Q: The target is redox-active disulfide protein 2 from Bifidobacterium: MGLFGTSTKKRDTGGNENARVQVMGTGCRKCHALYEAATEALGADQVDYVTDMARIAEAGVMTTPALVMDGTVVSAGKVLTADEIRTLIGERS

The starting minibinder is: ENVNAQIIPIGKSREESMDFLLMNKRDLLKNGAMTPRVLKAVLKIHIRFARHFKDTSIFKKISKKDIEKMRKVAEKASPETKELFREFMRYVNQ

The predicted pose of the binder on its target:
Amino acid sequence: MGLFGTSTKKRDTGGNENARVQVMGTGCRKCHALYEAATEALGADQVDYVTDMARIAEAGVMTTPALVMDGTVVSAGKVLTADEIRTLIGERS
Amino acid sequence: ENVNAQIIPIGKSREESMDFLLMNKRDLLKNGAMTPRVLKAVLKIHIRFARHFKDTSIFKKISKKDIEKMRKVAEKASPETKELFREFMRYVNQ
Repeated sequence: MGLFGTSTKKRDTGGNENARVQVMGTGCRKCHALYEAATEALGADQVDYVTDMARIAEAGVMTTPALVMDGTVVSAGKVLTADEIRTLIGERS
Repeated sequence: ENVNAQIIPIGKSREESMDFLLMNKRDLLKNGAMTPRVLKAVLKIHIRFARHFKDTSIFKKISKKDIEKMRKVAEKASPETKELFREFMRYVNQ
């Protein structure tokens, strides 16, 4: 069915709240690179791109870009490859 | 329990992390987004930065105006956050 009708138009915050993984950053080149790698690894429907400074602070992020899974910062300040991200997520449980 | 995992040295300078923390705190206050819950996170990460890098200079870069805004938020916060704010202020007043 409509690949957009269930996931993209319902949110005005610019995020996917059902995503298992968040990429947090201020929109820098490394932030976008990490987001691209995460979407390559997991699919865009599983990755939320968070630029909201309050959300970034609440996650305990000290430097960007950060990869957050299940409320835990699992990487910060570097760009992971899609393979590295897939390994991290595959070991979650 | 996994909070320590986020303090991995990233190879970029302490200065870049300091600048990010100061900018983020400033923007949260400017935009009116520093709720008591957000304040708690901001206090923790500034203190953690100072302990991790053994560098308290970050506290001297916070304007008096911003400190007063944070104090007003802390007055409405949980006892835990108030205690964190008192610890934060001990660094500021060194």

Where do they meet?

A: The site centres on the target's stretch from Met53 to Thr64, which runs from a helix into a loop bearing Met62. The binder's first two helices lie against it. All structures and binding effects here are predictions, not experimental findings. Each variant is compared with its parent, the best binder so far.

Q: Binder Phe53, in helix 2, grazes target Met62. Will the target be bound less tightly after Phe53→Val?

A: Yes, less tightly, by prediction, so the parent stays. The variant cannot be placed reliably on the target. The large ring may support the binder's own structure, but that is an inference.

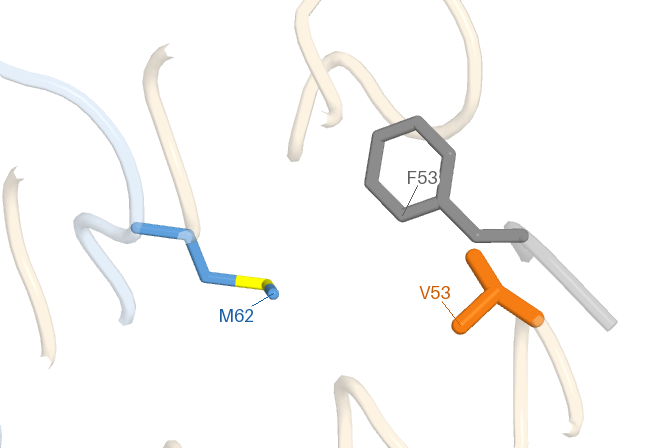
Phe53→Val near target Met62, with the old side chain gray, the new one orange and the target blue. Throughout, dashed lines are the polar contacts of just the one model drawn; the text follows the consensus of the predictions, so the two can differ.

Q: Binder Ile10, in the opening loop, brushes target Ala76. Ile10→Pro: keep or toss, binding-wise?

A: Keep; predicted binding improves, and this becomes the parent. Pro10 makes no lasting contact, but the binder shifts and its Ile8 settles against target Met62. The benefit probably comes from how the loop sits once the bulky side chain is gone.

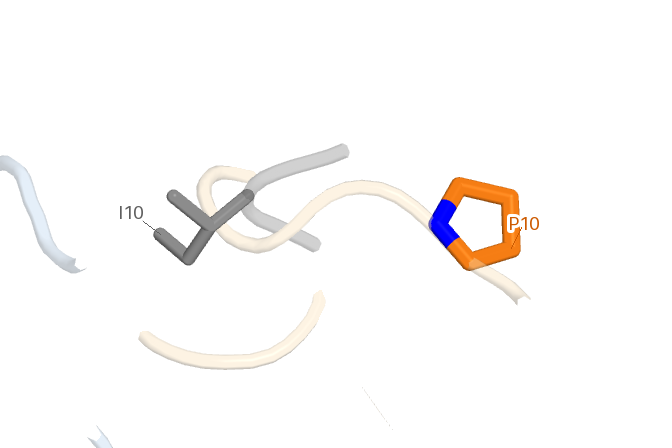
Ile10→Pro, with the old binder laid onto the new pose.

Q: Binder Lys12, in the same loop, has no regular partner on the target. Could Lys12→Val cost the binder some of its grip?

A: No, the modelled grip tightens, and the mutation is carried forward. Val12 lightly meets target Thr63 and Ala76. The binder shifts again, its Ile45 trading target Val61 for Ala57. A compact, uncharged side chain may suit these small neighbours better.

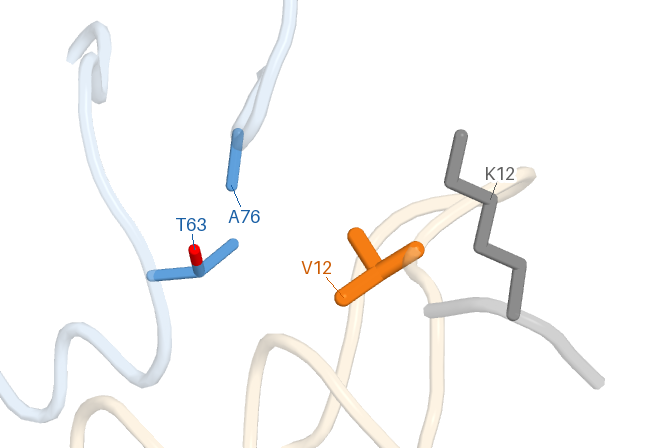
Lys12→Val near target Thr63 and Ala76, with the old binder laid onto the new pose.

Q: Binder Gln6, also in the loop, skims target Ala59, Gly60, Met62 and Gly71. Will binding be weaker after Gln6→Trp?

A: No, it is predicted to be about as strong, so Gln6 stays. The tryptophan finds no stable contact, and binder Ile45 loses target Ala57. The added hydrophobic surface apparently goes unused.

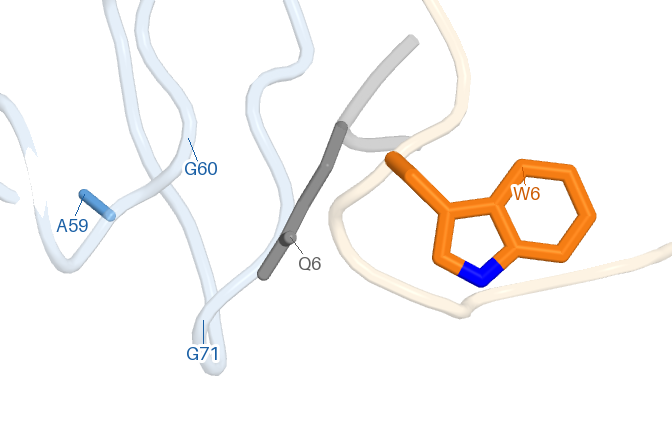
Gln6→Trp with target Ala59, Gly60 and Gly71.

Q: Binder Glu16 in helix 1 grazes target Thr63, and binder Arg37 in helix 2 forms a salt bridge with target Glu58. Glu16→Lys with Arg37→Lys: keep or toss?

A: Either. Computed binding is much the same, and the parent stands. Lys16 lies near the like charge of target Lys30, while Lys37 only just reaches Glu58. Both look unfavorable, so these charge interactions may count for little.

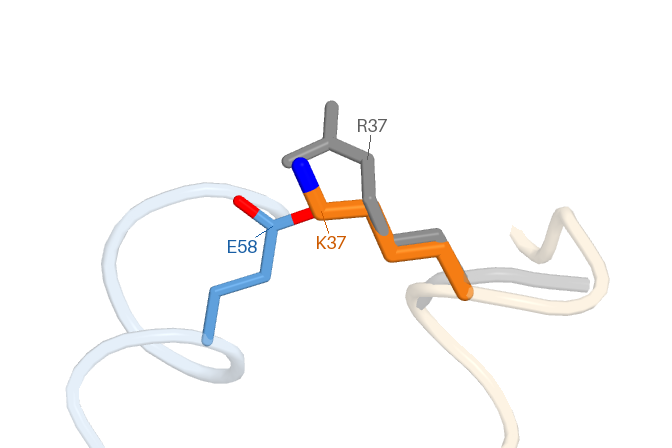
Arg37→Lys beside target Glu58.

Q: Binder Ala41, in helix 2, rests against target Glu58. Could Ala41→Val loosen the grip?

A: Yes, the predicted grip loosens greatly, so alanine stays. Val41 presses on target Ala57 as well as Glu58, and binder Ile45 loses Ala57. The branched side chain probably crowds a place where the helices need to approach closely.

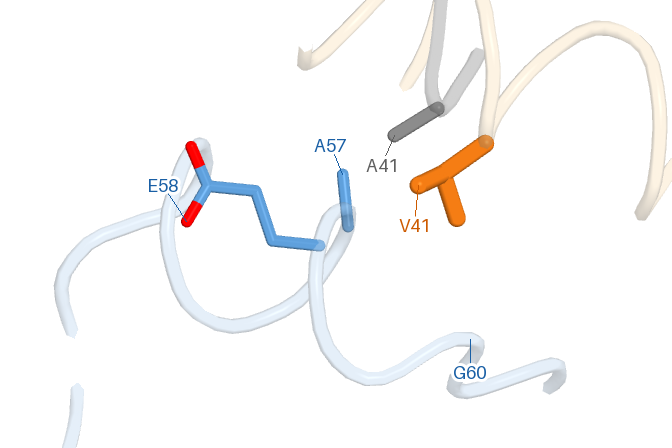
Ala41→Val with target Ala57, Glu58 and Gly60.

Q: Binder Ser17, in helix 1, lies against target Met62. Will the target be held less tightly after Ser17→Val?

A: Yes, less tightly in the model, and the variant is dropped. Val17 still meets Met62, but binder Ile45 parts from target Ala57. Extra bulk here may disturb the seating of the helices.

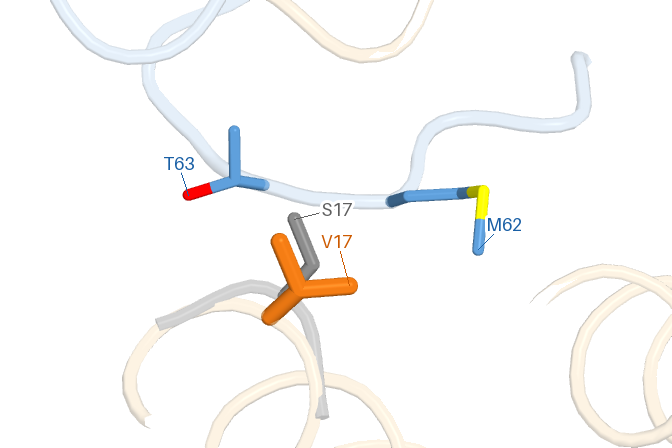
Ser17→Val beside target Met62 and Thr63.

Q: Binder Asn2, near the tip of the chain, makes no consistent target contact. Asn2→Tyr: keep or toss?

A: Either. Expected binding hardly changes, so Asn2 remains. The tyrosine reaches target Gly71, but a contact at this edge is perhaps too exposed to help.

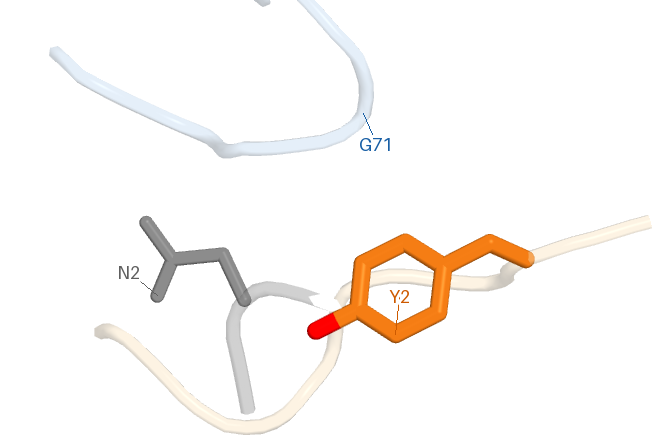
Asn2→Tyr near target Gly71, with the old binder laid onto the new pose.

Q: Binder Gln6 skims target Ala59, Gly60, Met62 and Gly71, and binder Val12 brushes target Thr63 and Ala76. Could Gln6→Lys with Val12→Glu cost some grip?

A: Yes, the computed grip loosens, and neither is kept. Both new side chains fail to engage the target steadily. Charged groups may prefer water to these surfaces, though the loss cannot be assigned to either mutation alone.

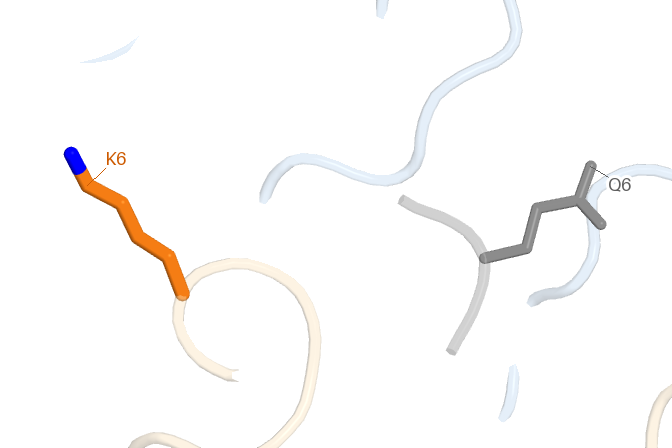
Gln6→Lys, with the old binder laid onto the new pose.

Q: Back at binder Asn2, which lacks a stable partner, will the target be bound less tightly after Asn2→Ile?

A: No, about equally tightly, as predicted, and the parent is unchanged. Ile2 finds no partner either. Binder Asn24 loses its contact with target Met53, at no evident cost.

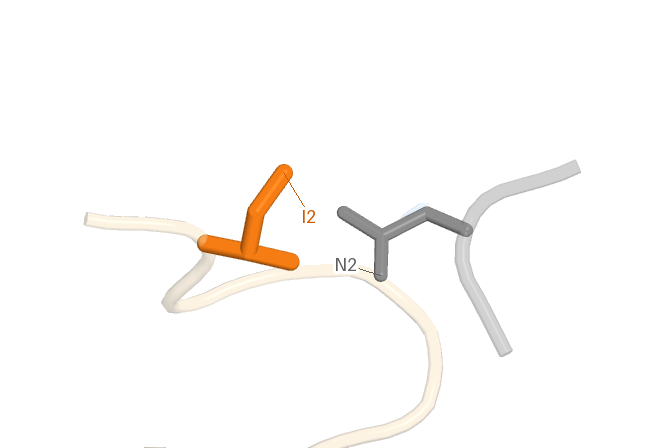
Asn2→Ile, with the old binder laid onto the new pose.

Q: In the current parent, binder Pro10 grazes target Lys78, and binder Glu16 grazes target Thr63. Pro10→Ser with Glu16→Phe: keep or toss?

A: Either. Modelled binding is about level, so the parent stays. Ser10 has no lasting contact, Phe16 brushes target Thr63 and Thr64, and binder Ser17 gains a hydrogen bond to the backbone of target Met62. Proline may be dispensable here, or the two mutations may offset each other.

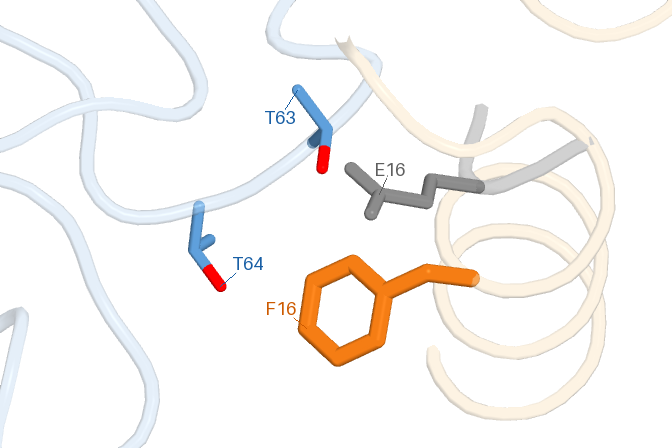
Glu16→Phe near target Thr63 and Thr64.

Q: Binder Leu28, in helix 1, nestles against target Met53 and Ala54. Could Leu28→Phe weaken the binder's hold?

A: Yes, the predicted hold is far weaker, so leucine stays. Phe28 keeps Met53 but loses Ala54. The binder shifts, its Phe20 reaching target Met53 and its Ile45 leaving target Ala57. The larger, rigid ring probably cannot fit without displacing the helices.

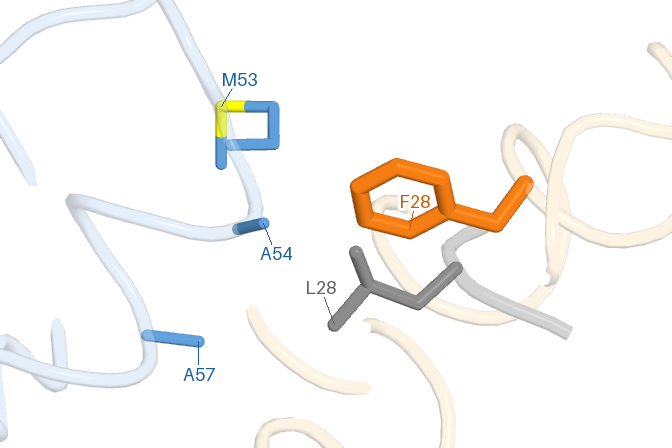
Leu28→Phe with target Met53, Ala54 and Ala57.

Q: Binder Leu21 in helix 1 sits against target Met62, and binder Arg37 pairs with target Glu58. Will binding be weaker after Leu21→His with Arg37→Lys?

A: Yes, far weaker by prediction, and the pair is dropped. No dependable bound arrangement emerges. Polar histidine beside the greasy methionine is the likelier cause, since Arg37→Lys is tolerated alongside Glu16→Lys, but no variant isolates it.

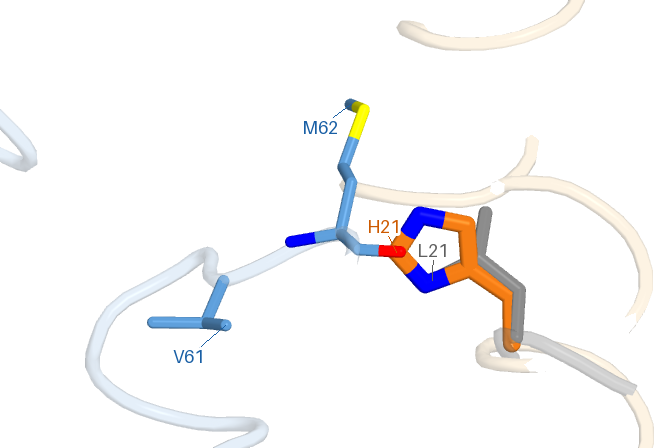
Leu21→His near target Val61 and Met62, with the variant laid onto the parent's pose.

Q: Binder Ser17 also borders target Met62. Ser17→Asp: keep or toss?

A: Toss; computed binding worsens sharply. The variant has no reliable position on the target. A likely reason is that the carboxylate would have to shed water in a tight, nonpolar spot, a greater penalty than valine's bulk.

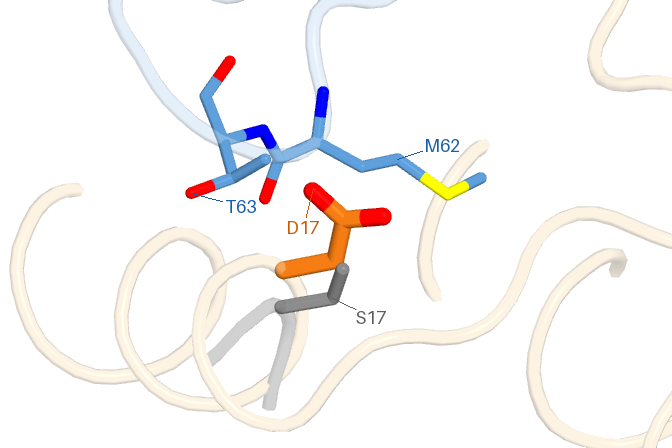
Ser17→Asp near target Met62 and Thr63, with the variant laid onto the parent's pose.

Q: Binder Glu1 has no persistent contact with the target. Could Glu1→Ser cost any grip?

A: No, the predicted grip tightens, and this is the new parent. Ser1 does not engage the target steadily either, so the contacts leave the gain unexplained.

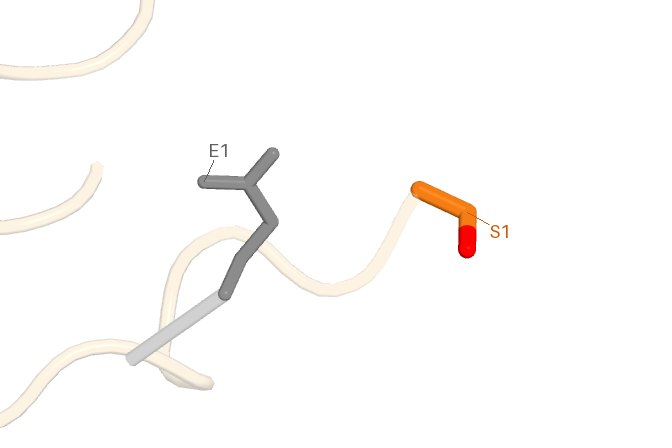
Glu1→Ser, with the old binder laid onto the new pose.

Q: Binder Asp27 in helix 1 just reaches target Met53, and binder Ile45 in helix 2 lies against target Gly60 and Met62. Will the target be bound less tightly after Asp27→Trp with Ile45→Asn?

A: No, more tightly in the model, and both are carried forward. Trp27 leans on Met53, while Asn45 keeps Gly60 and hydrogen-bonds to the backbone of target Ala57. Binder Val38 loses a contact with target Glu58. Better cover for Met53 or a better fit at binder position 45 could be responsible, but the pair does not separate them.

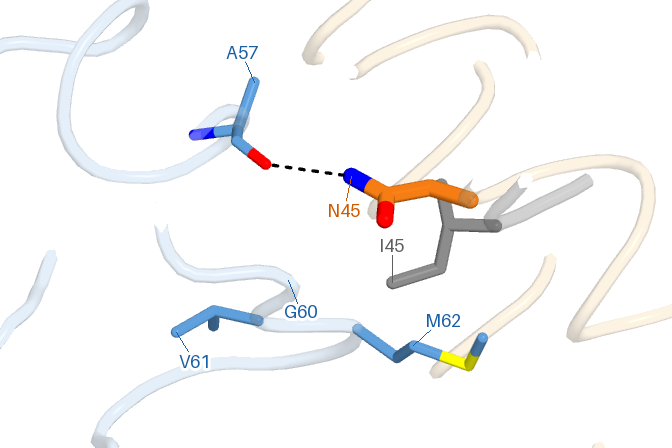
Ile45→Asn with target Ala57, Gly60, Val61 and Met62.

Q: Binder Asn45 now bonds to the backbone of target Ala57 and touches target Gly60. Asn45→Leu: keep or toss?

A: Either. Predicted binding is about the same, so Asn45 remains. Leu45 fits against both residues, while binder Phe20 loses target Val61. Nonpolar contact can apparently stand in for the hydrogen bond.

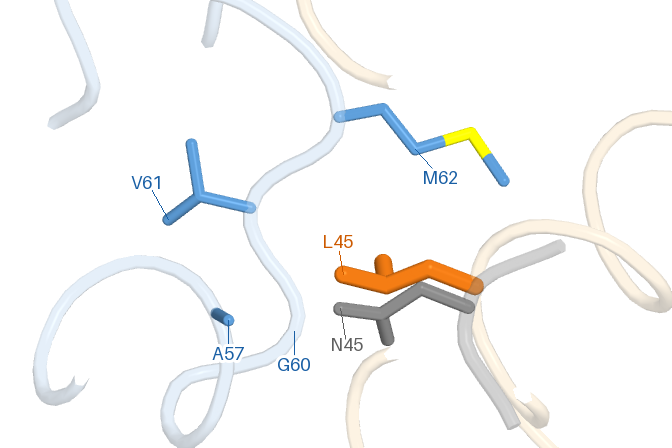
Asn45→Leu with target Ala57, Gly60, Val61 and Met62.

Q: Binder Glu16 now skims target Met62, Thr63 and Gly77. Could Glu16→Asn loosen the grip?

A: No, the modelled grip stays much as before, and so does the parent. Asn16 still brushes Met62 and Thr63. This fits a rim position with little preference for charge or size.

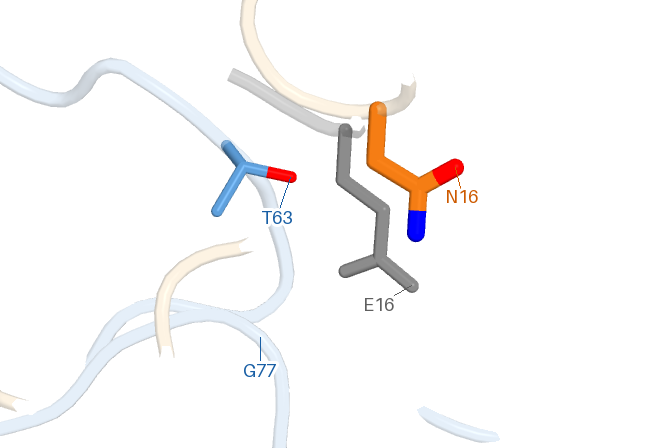
Glu16→Asn near target Thr63 and Gly77.

Q: Binder Trp27 leans on target Met53, while binder Val73, in helix 4, has no regular target contact. Will the target be held less tightly after Trp27→Asp with Val73→Ile?

A: No, about equally tightly by prediction, and the parent is retained. Asp27 only grazes Met53, and Ile73 gains no steady contact. Unless Ile73 compensates, the tryptophan adds little. The earlier gain may owe more to removing the binder's β-branched Ile45, since asparagine and leucine both lack that branch near the backbone.

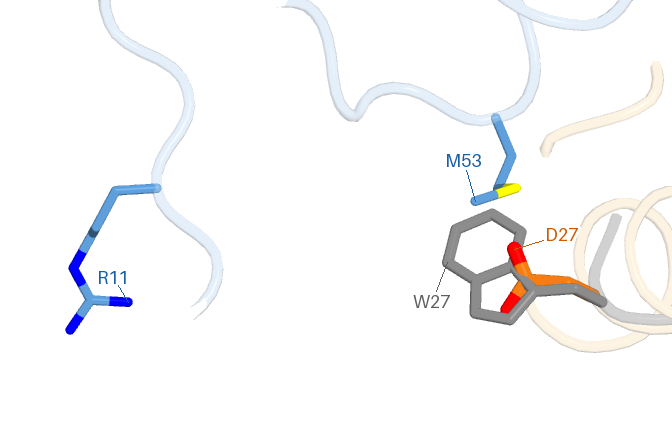
Trp27→Asp with target Arg11 and Met53.

Q: Which design comes out best overall?

A: The one carrying Glu1→Ser, Ile10→Pro, Lys12→Val, Asp27→Trp and Ile45→Asn. It is predicted to bind far better than the start, with a confidently modelled interface. Its sequence is: SNVNAQIIPPGVSREESMDFLLMNKRWLLKNGAMTPRVLKAVLKNHIRFARHFKDTSIFKKISKKDIEKMRKVAEKASPETKELFREFMRYVNQ

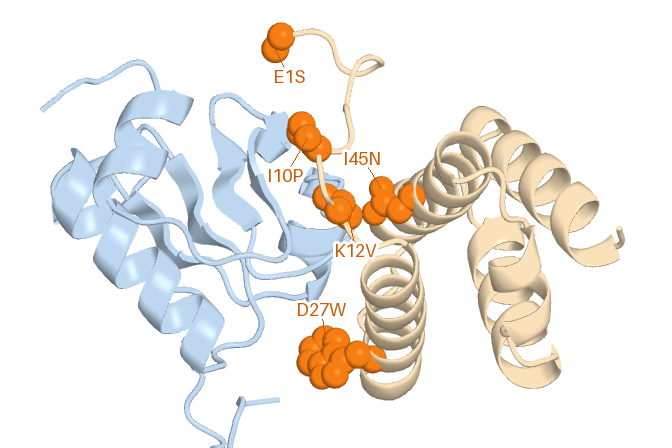
The final complex, with the target pale blue, the binder pale orange and the side chains that differ from the start as orange spheres.

Q: What does this target want from a binder?

A: The predictions favor snug, largely nonpolar cover for two methionines. Target Met62 is surrounded by binder Ile8, Ser17, Phe20, Leu21, Arg48 and Phe49, with the Phe20 ring also spanning target Ile56, Val61, Thr63 and Thr64. Target Met53 is covered by binder Met23, Asn24, Trp27 and Leu28, and neighbouring target Ala54 by binder Leu28 and Val38.

Around that core, binder Pro9 lies along the target strand from Val73 to Ser75. Binder Gln6, Asn24 and Asn45 hydrogen-bond to the target backbone, and binder Arg37 pairs with target Glu58, though the salt bridge and the Asn45 bond appear replaceable.

On the binder, the predictions favor small, uncharged residues at 17 and 41, leucine at 28 and probably 21, phenylalanine over valine at 53, and asparagine or leucine at 45. In the opening loop they prefer serine to glutamate at 1, proline to isoleucine at 10 and an uncharged valine at 12, while positions 2 and 16 are tolerant. What they disfavor most is extra bulk against the target helix, and charge or added polarity in the pocket around target Met62.